The target was an ATPase AAA-type core domain-containing protein from Neoheterodontei.

Target sequence: MAALLYCLPLTSPWLQAEENGEQVRVNECLRLLKDDRTPLVIMGEQNCGKTVLLFQAGVAYANQDYHVTAISRSPLSRMPLSVHGMIRPEAAGMLQTLTFLYMSKVSDLVAYCATLHTKPVLPDVLIVDDLDFYFNQLTEPSVEAGSARLCALLVDAAHFIKQKSSLGVLMCACGNYNNAWRHVLGQFKFTLADITADEKENEKYSVHVQTQTDDVTVTYQVQTSAVMIKDVVFRRALSLNADMSVTNK

Starting minibinder sequence: MTLVEKVQERIKERAEEYPEYAEELKGIYENPGDVETLIWAPGDDEGLTDEEKFDKIADEAVEIAKAAV

Backbone model:
Amino acid sequence: MAALLYCLPLTSPWLQAEENGEQVRVNECLRLLKDDRTPLVIMGEQNCGKTVLLFQAGVAYANQDYHVTAISRSPLSRMPLSVHGMIRPEAAGMLQTLTFLYMSKVSDLVAYCATLHTKPVLPDVLIVDDLDFYFNQLTEPSVEAGSARLCALLVDAAHFIKQKSSLGVLMCACGNYNNAWRHVLGQFKFTLADITADEKENEKYSVHVQTQTDDVTVTYQVQTSAVMIKDVVFRRALSLNADMSVTNK
Amino acid sequence: MTLVEKVQERIKERAEEYPEYAEELKGIYENPGDVETLIWAPGDDEGLTDEEKFDKIADEAVEIAKAAV
Repeated sequence: MAALLYCLPLTSPWLQAEENGEQVRVNECLRLLKDDRTPLVIMGEQNCGKTVLLFQAGVAYANQDYHVTAISRSPLSRMPLSVHGMIRPEAAGMLQTLTFLYMSKVSDLVAYCATLHTKPVLPDVLIVDDLDFYFNQLTEPSVEAGSARLCALLVDAAHFIKQKSSLGVLMCACGNYNNAWRHVLGQFKFTLADITADEKENEKYSVHVQTQTDDVTVTYQVQTSAVMIKDVVFRRALSLNADMSVTNK
Repeated sequence: MTLVEKVQERIKERAEEYPEYAEELKGIYENPGDVETLIWAPGDDEGLTDEEKFDKIADEAVEIAKAAV
């Protein structure tokens, strides 16, 4: 869950500046979630903003001098939108801390995970876009067996990184087309961040994360040049004063 | 041409324009991952066209190359 906060302007020093009291709520969310390092998977349909949220989190980690490796099936085909309110990092520093790798075959992803211990430079944060693309290439007799093997490799890679650097963040994006994938991801204790489209407003979405104790909903709108955060609602089991919203102008 | 290839070409044009930084700029445009990193720097929503963004990215690559010398 904490890794989700990195894809939002909640971690931006710009948003730490007081505006309408909303910074107090954001800082409370960050304080409550700062030690949560469970693997995260963003679930949703195509074109719902999964890639934007995922890679903006990568940029935010890189801006804090963490080494980030971002794996995707192919280079971008279009200029990406940015999340409005995120601080622009220094590009020279990002070239040293953010690495994009392109893997068209699931066998390349498996080999990367299996040989990670031999790499001269390890990431602090591992990002895998298009996890459904890789799941669809697996040849095991059942979807559950294949997806479990890949999830185990990803989690083991994150564990290895954590032992070496004490961070070991794993973030993925996955299409929500197969309930077996969702079930297996849950068995490997991924925190599921579900994106749903607003039925009444085009280009408006909500990402929802629920754990045993915490419930976070982020509402955003995809505009021509940016993703605009419209509302953030955080709720904890002691929810007397935790049900708050954050509005973005 | 892919987006990354379009940006690579724009940076390559800068390397021809600034031969004193050509080796440093070549180190950037020959690496598709580095080019994508420059694309993912949080953009602003100032209403720039894609071509204007390509020029802004290429100019930033020149400034990085100048600083590396």

All structures and changes in binding were computed, not measured.

## Mutant 1: Leu38→Ile and Ala41→Tyr

Both changes lay in binder helix 3, where Leu38 rested against target Leu95 and Ala41 grazed target Met94. Predicted affinity decreased sharply, and the starting design remained the baseline. No reliable binding mode emerged. Tyrosine may have crowded the interface, or isoleucine may have fitted poorly; their effects could not be separated.

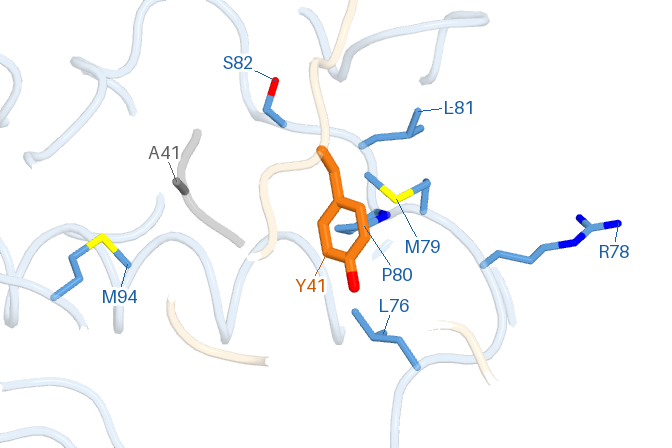
Ala41→Tyr laid onto the baseline pose near target Pro80 and Met94, with the old side chain gray, the new one orange and target residues blue. Each close-up shows one of several predicted models, with close polar atoms joined by dashes; the text follows the consensus of the predictions, so the two can differ.

## Mutant 2: Glu36→Ala

Binder Glu36, in helix 3, lay against target Leu76, Phe100 and Tyr102 and hydrogen-bonded to that tyrosine. Alanine brought a large predicted loss and was dropped. The binder could not be placed with confidence, perhaps because a methyl group was too short to reach these hydrophobic side chains.

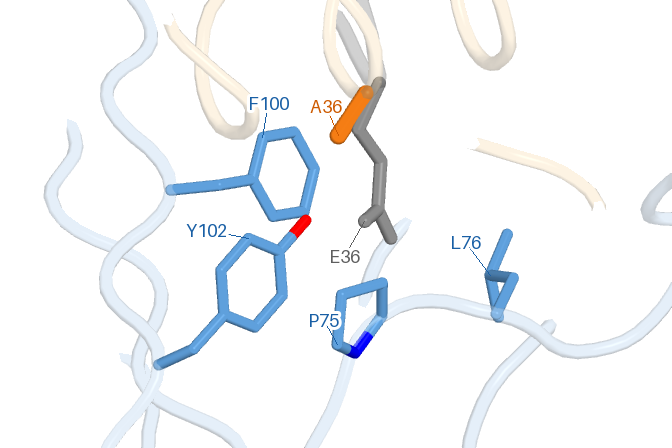
Glu36→Ala beside target Leu76, Phe100 and Tyr102.

## Mutant 3: Trp40→Ser

One turn along, binder Trp40 nestled among target Val52, Phe55, Leu76, Pro80 and Phe100. Serine was predicted to impair binding severely, so tryptophan stayed. The mutant's position was uncertain, but a small polar group would probably have left this nonpolar pocket unfilled.

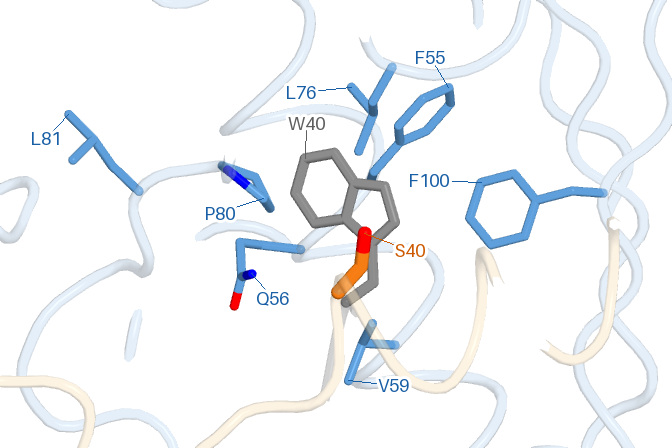
Trp40→Ser on the baseline pose, among target Phe55, Leu76, Pro80 and Phe100.

## Mutant 4: Gly33→Ser and Asp34→Ala

Early in binder helix 3, Gly33 brushed target Phe100 and Tyr102, while Asp34 leaned on target Leu95. The modelled interface improved, and this mutant became the baseline.

Ser33 hydrogen-bonded to the backbone of target Phe100, and Ala34 only skimmed target Leu95. Some contacts elsewhere disappeared, including a hydrogen bond from binder Gly43 to target Ser82. The gain could have come from the new bond, from removing a charge beside leucine, or from both.

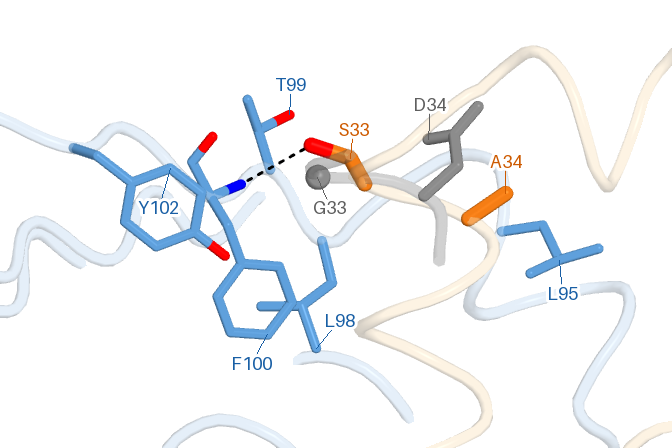
Gly33→Ser and Asp34→Ala near target Leu95, Phe100 and Tyr102.

## Mutant 5: Thr37→Asn

Binder Thr37, in helix 3, contacted target Met94, Leu95 and Leu98. The predicted effect of asparagine was strongly negative, and the baseline stood. There was no dependable model of the complex. Threonine offers a methyl group to hydrophobic neighbours, a role the more polar amide probably could not fill.

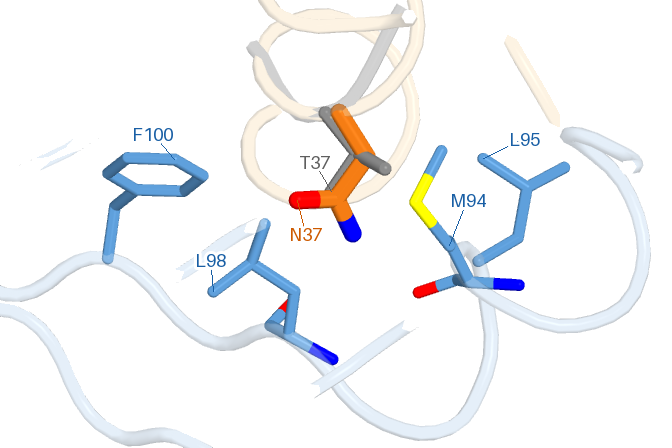
Thr37→Asn on the baseline pose, facing target Met94, Leu95 and Leu98.

## Mutant 6: Ile64→Val

From binder helix 4, Ile64 reached target Ala91, Ala92 and Leu95. Valine left predicted affinity about the same and was not adopted. One carbon smaller, it kept only the contact with target Ala92, suggesting that isoleucine's extra reach contributed little.

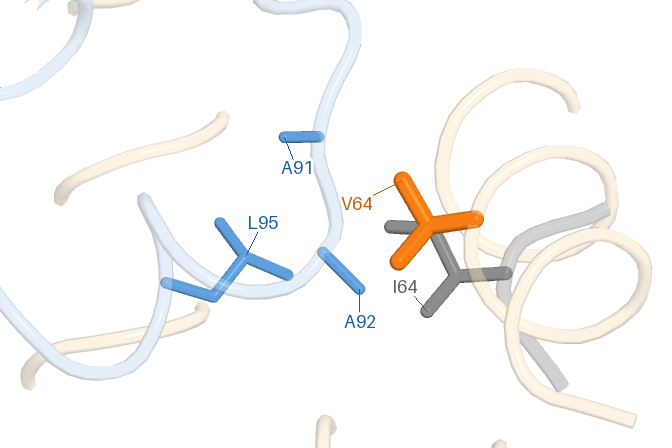
Ile64→Val opposite target Ala91, Ala92 and Leu95.

## Mutant 7: Glu46→Gln

Binder Glu46, in the loop after helix 3, made glancing contact with target Ser225. The predicted effect was neutral, so glutamate remained. Glutamine settled more closely against that serine, but apparently neither this contact nor the charge mattered much.

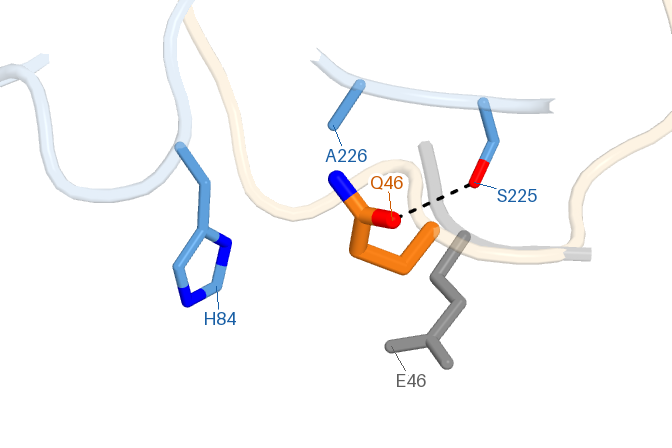
Glu46→Gln near target His84, Ser225 and Ala226.

## Mutant 8: Ser33→Asp

This change replaced the helix 3 serine that hydrogen-bonded to the backbone of target Phe100. A large predicted loss followed, and serine was retained. No trustworthy pose was available to explain it. Aspartate is larger, charged and normally unable to donate a side-chain hydrogen bond, any of which might have been costly so near the target strand.

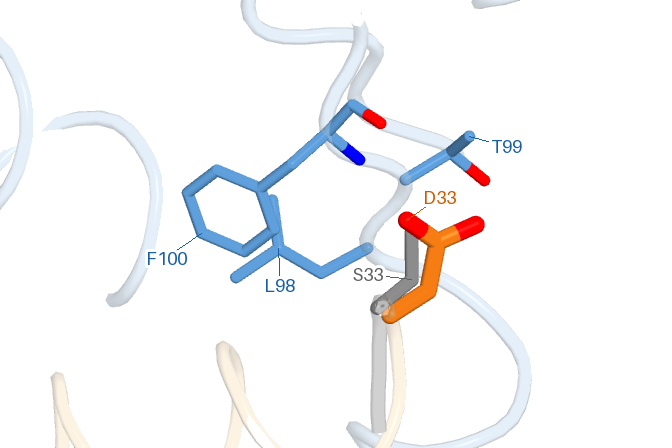
Ser33→Asp on the baseline pose, beside target Leu98, Thr99 and Phe100.

## Mutant 9: Trp40→Met

In the baseline, binder Trp40 touched target Thr51, Phe55, Leu76, Pro80 and Phe100, and its backbone hydrogen-bonded to target Gln56. With methionine the modelled interface deteriorated greatly, and the change was discarded.

Met40 preserved all these contacts except the one with Thr51, and binder Ala41 gained contact with target Pro89. The contacts alone hardly explained so large a loss. A slender, flexible chain probably filled the pocket less completely than a broad, rigid ring system.

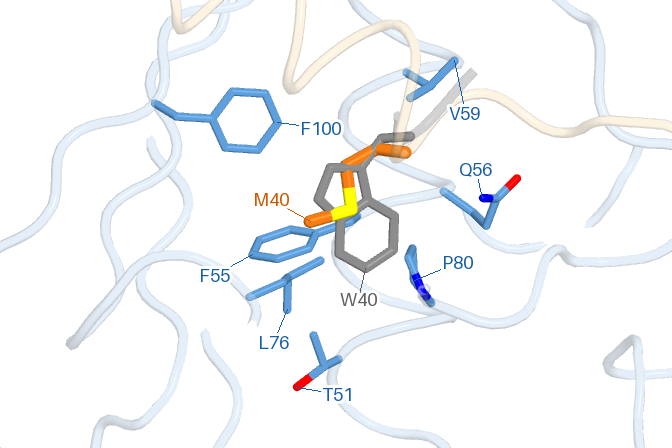
Trp40→Met among target Thr51, Phe55, Leu76, Pro80 and Phe100.

## Mutant 10: Glu60→Gln

Binder Glu60, in helix 4, lay just within reach of target Arg88 and Ala91. Predicted binding was essentially unchanged, and the baseline held. Gln60 rested against target Arg88 and hydrogen-bonded to the backbone of target Pro89, which binder Ala41 now also touched. Losing the charge attraction to arginine may have offset these additions.

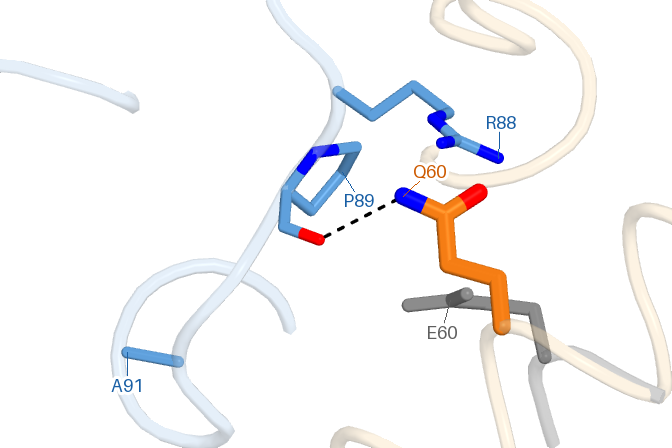
Glu60→Gln beside target Arg88, Pro89 and Ala91.

## Mutant 11: Ser33→Met and Lys53→Leu

Binder Ser33 hydrogen-bonded to the backbone of target Phe100, while Lys53, in binder helix 4, lay along target Met79. Together the changes were predicted to impair binding heavily, and neither was kept. The bound arrangement was unresolved. Methionine lacked serine's hydroxyl and may have been too bulky, but the leucine could equally have been responsible.

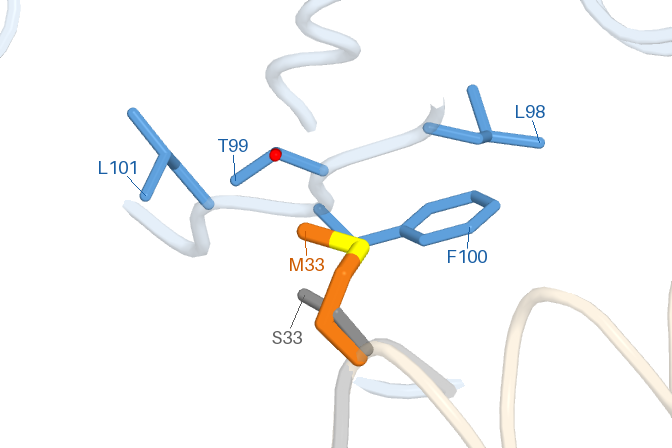
Ser33→Met on the baseline pose, near target Thr99, Phe100 and Leu101.

## Mutant 12: Glu36→Tyr

Binder Glu36 still contacted target Leu76, Phe100 and Tyr102, with a hydrogen bond to Tyr102. Tyrosine gave no clear predicted gain or loss, so glutamate stayed.

Tyr36 lost the hydrogen bond but kept those neighbours and added target Pro75, while binder Leu3 regained target Ser77. Taken with the alanine result, this suggested that covering the patch mattered more than carrying a charge.

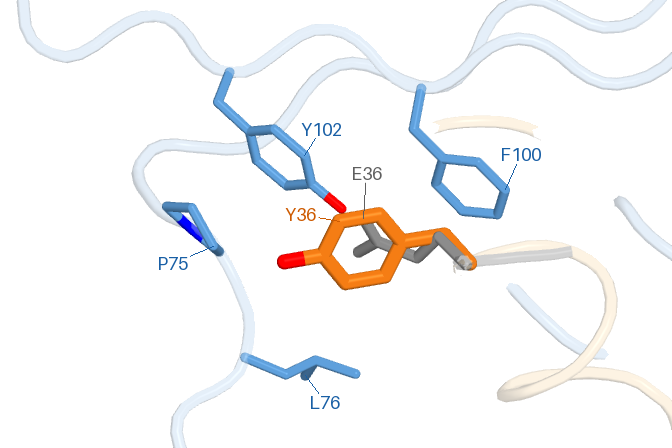
Glu36→Tyr against target Pro75, Leu76, Phe100 and Tyr102.

## Mutant 13: Lys53→Glu

This change reversed the charge of binder Lys53, which ran from helix 4 alongside target Met79. Predicted affinity decreased steeply, leaving the baseline in place. No convincing pose resulted. Glutamate may have offered the methionine too little hydrocarbon, or been repelled by the binder's own acidic residues nearby.

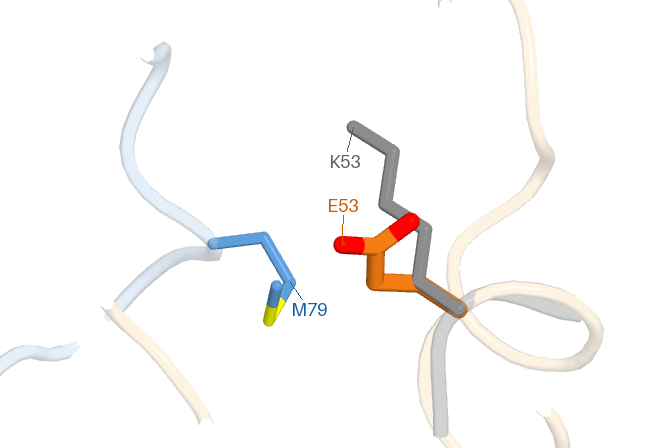
Lys53→Glu on the baseline pose, next to target Met79.

## Mutant 14: Pro42→Leu

At the end of binder helix 3, Pro42 touched target Met86, and its backbone hydrogen-bonded to target Arg88. Leucine produced a predicted gain and joined the baseline.

Leu42 exchanged those interactions for packing against Arg88. Binder Ala41 and Ile64 reached target Pro89, and binder Asn31 hydrogen-bonded to target Gln96, although binder Glu36 lost its packing with target Tyr102. Removing proline's constraint may have let the helix seat more comfortably.

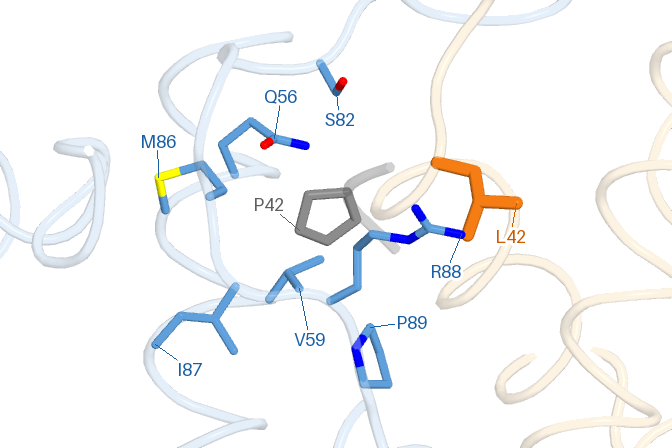
Pro42→Leu near target Met86, Arg88 and Pro89.

## Mutant 15: Asp44→Pro

In the following loop, binder Asp44 contacted target Met79 and shared a backbone-to-backbone hydrogen bond with target Pro80. The predicted effect was positive, and proline was carried forward.

The pose shifted, with Pro44 lying against target Pro80 and Ser82. Among other adjustments, the backbone of binder Pro32 hydrogen-bonded to target Tyr102, while binder Asn31 lost its bond to target Gln96. Proline may have stiffened the loop in a suitable shape, though the shift made a purely local explanation uncertain.

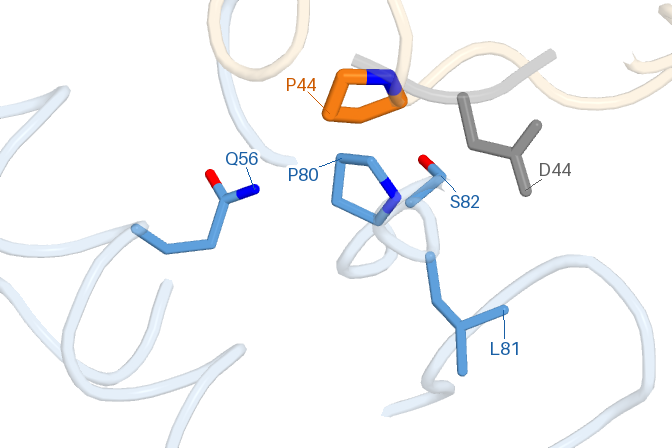
Asp44→Pro near target Pro80 and Ser82, with the previous binder laid onto the new pose.

## What the predictions favored

The best design combined Gly33→Ser, Asp34→Ala, Pro42→Leu and Asp44→Pro, giving a confidently modelled interface and a large predicted gain over the start.

Final sequence: MTLVEKVQERIKERAEEYPEYAEELKGIYENPSAVETLIWALGPDEGLTDEEKFDKIADEAVEIAKAAV

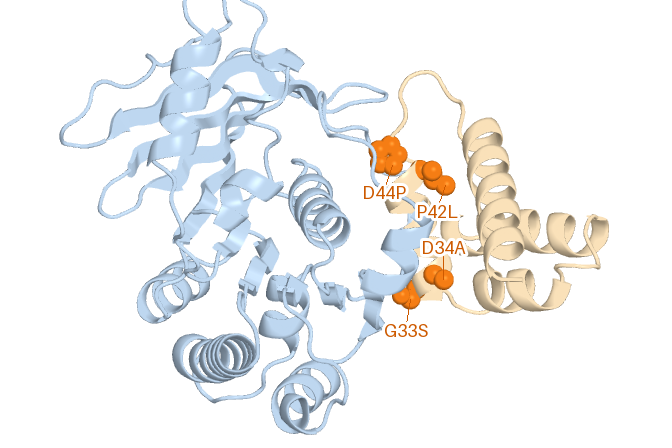
The final complex, with the target pale blue, the binder pale orange and side chains differing from the start as orange spheres.

The predictions favored a binder anchored by helix 3. Position 40 called for tryptophan in the pocket around target Phe55, Leu76, Pro80 and Phe100, and position 37 for threonine against target Met94, Leu95 and Leu98. Position 36 needed reach, supplied by glutamate or tyrosine. Serine at 33, paired with alanine at 34, suited the target strand around Phe100.

Farther along the binder, the predictions preferred leucine at 42, proline at 44 and lysine at 53, beside target Met79. Positions 46, 60 and 64 tolerated conservative changes. The changes to avoid, on these predictions, were smaller side chains at 40, alanine at 36, asparagine at 37 and acidic residues at 33 or 53. Ile38 with Tyr41, and Met33 with Leu53, were also disfavored, but were assessed only as pairs.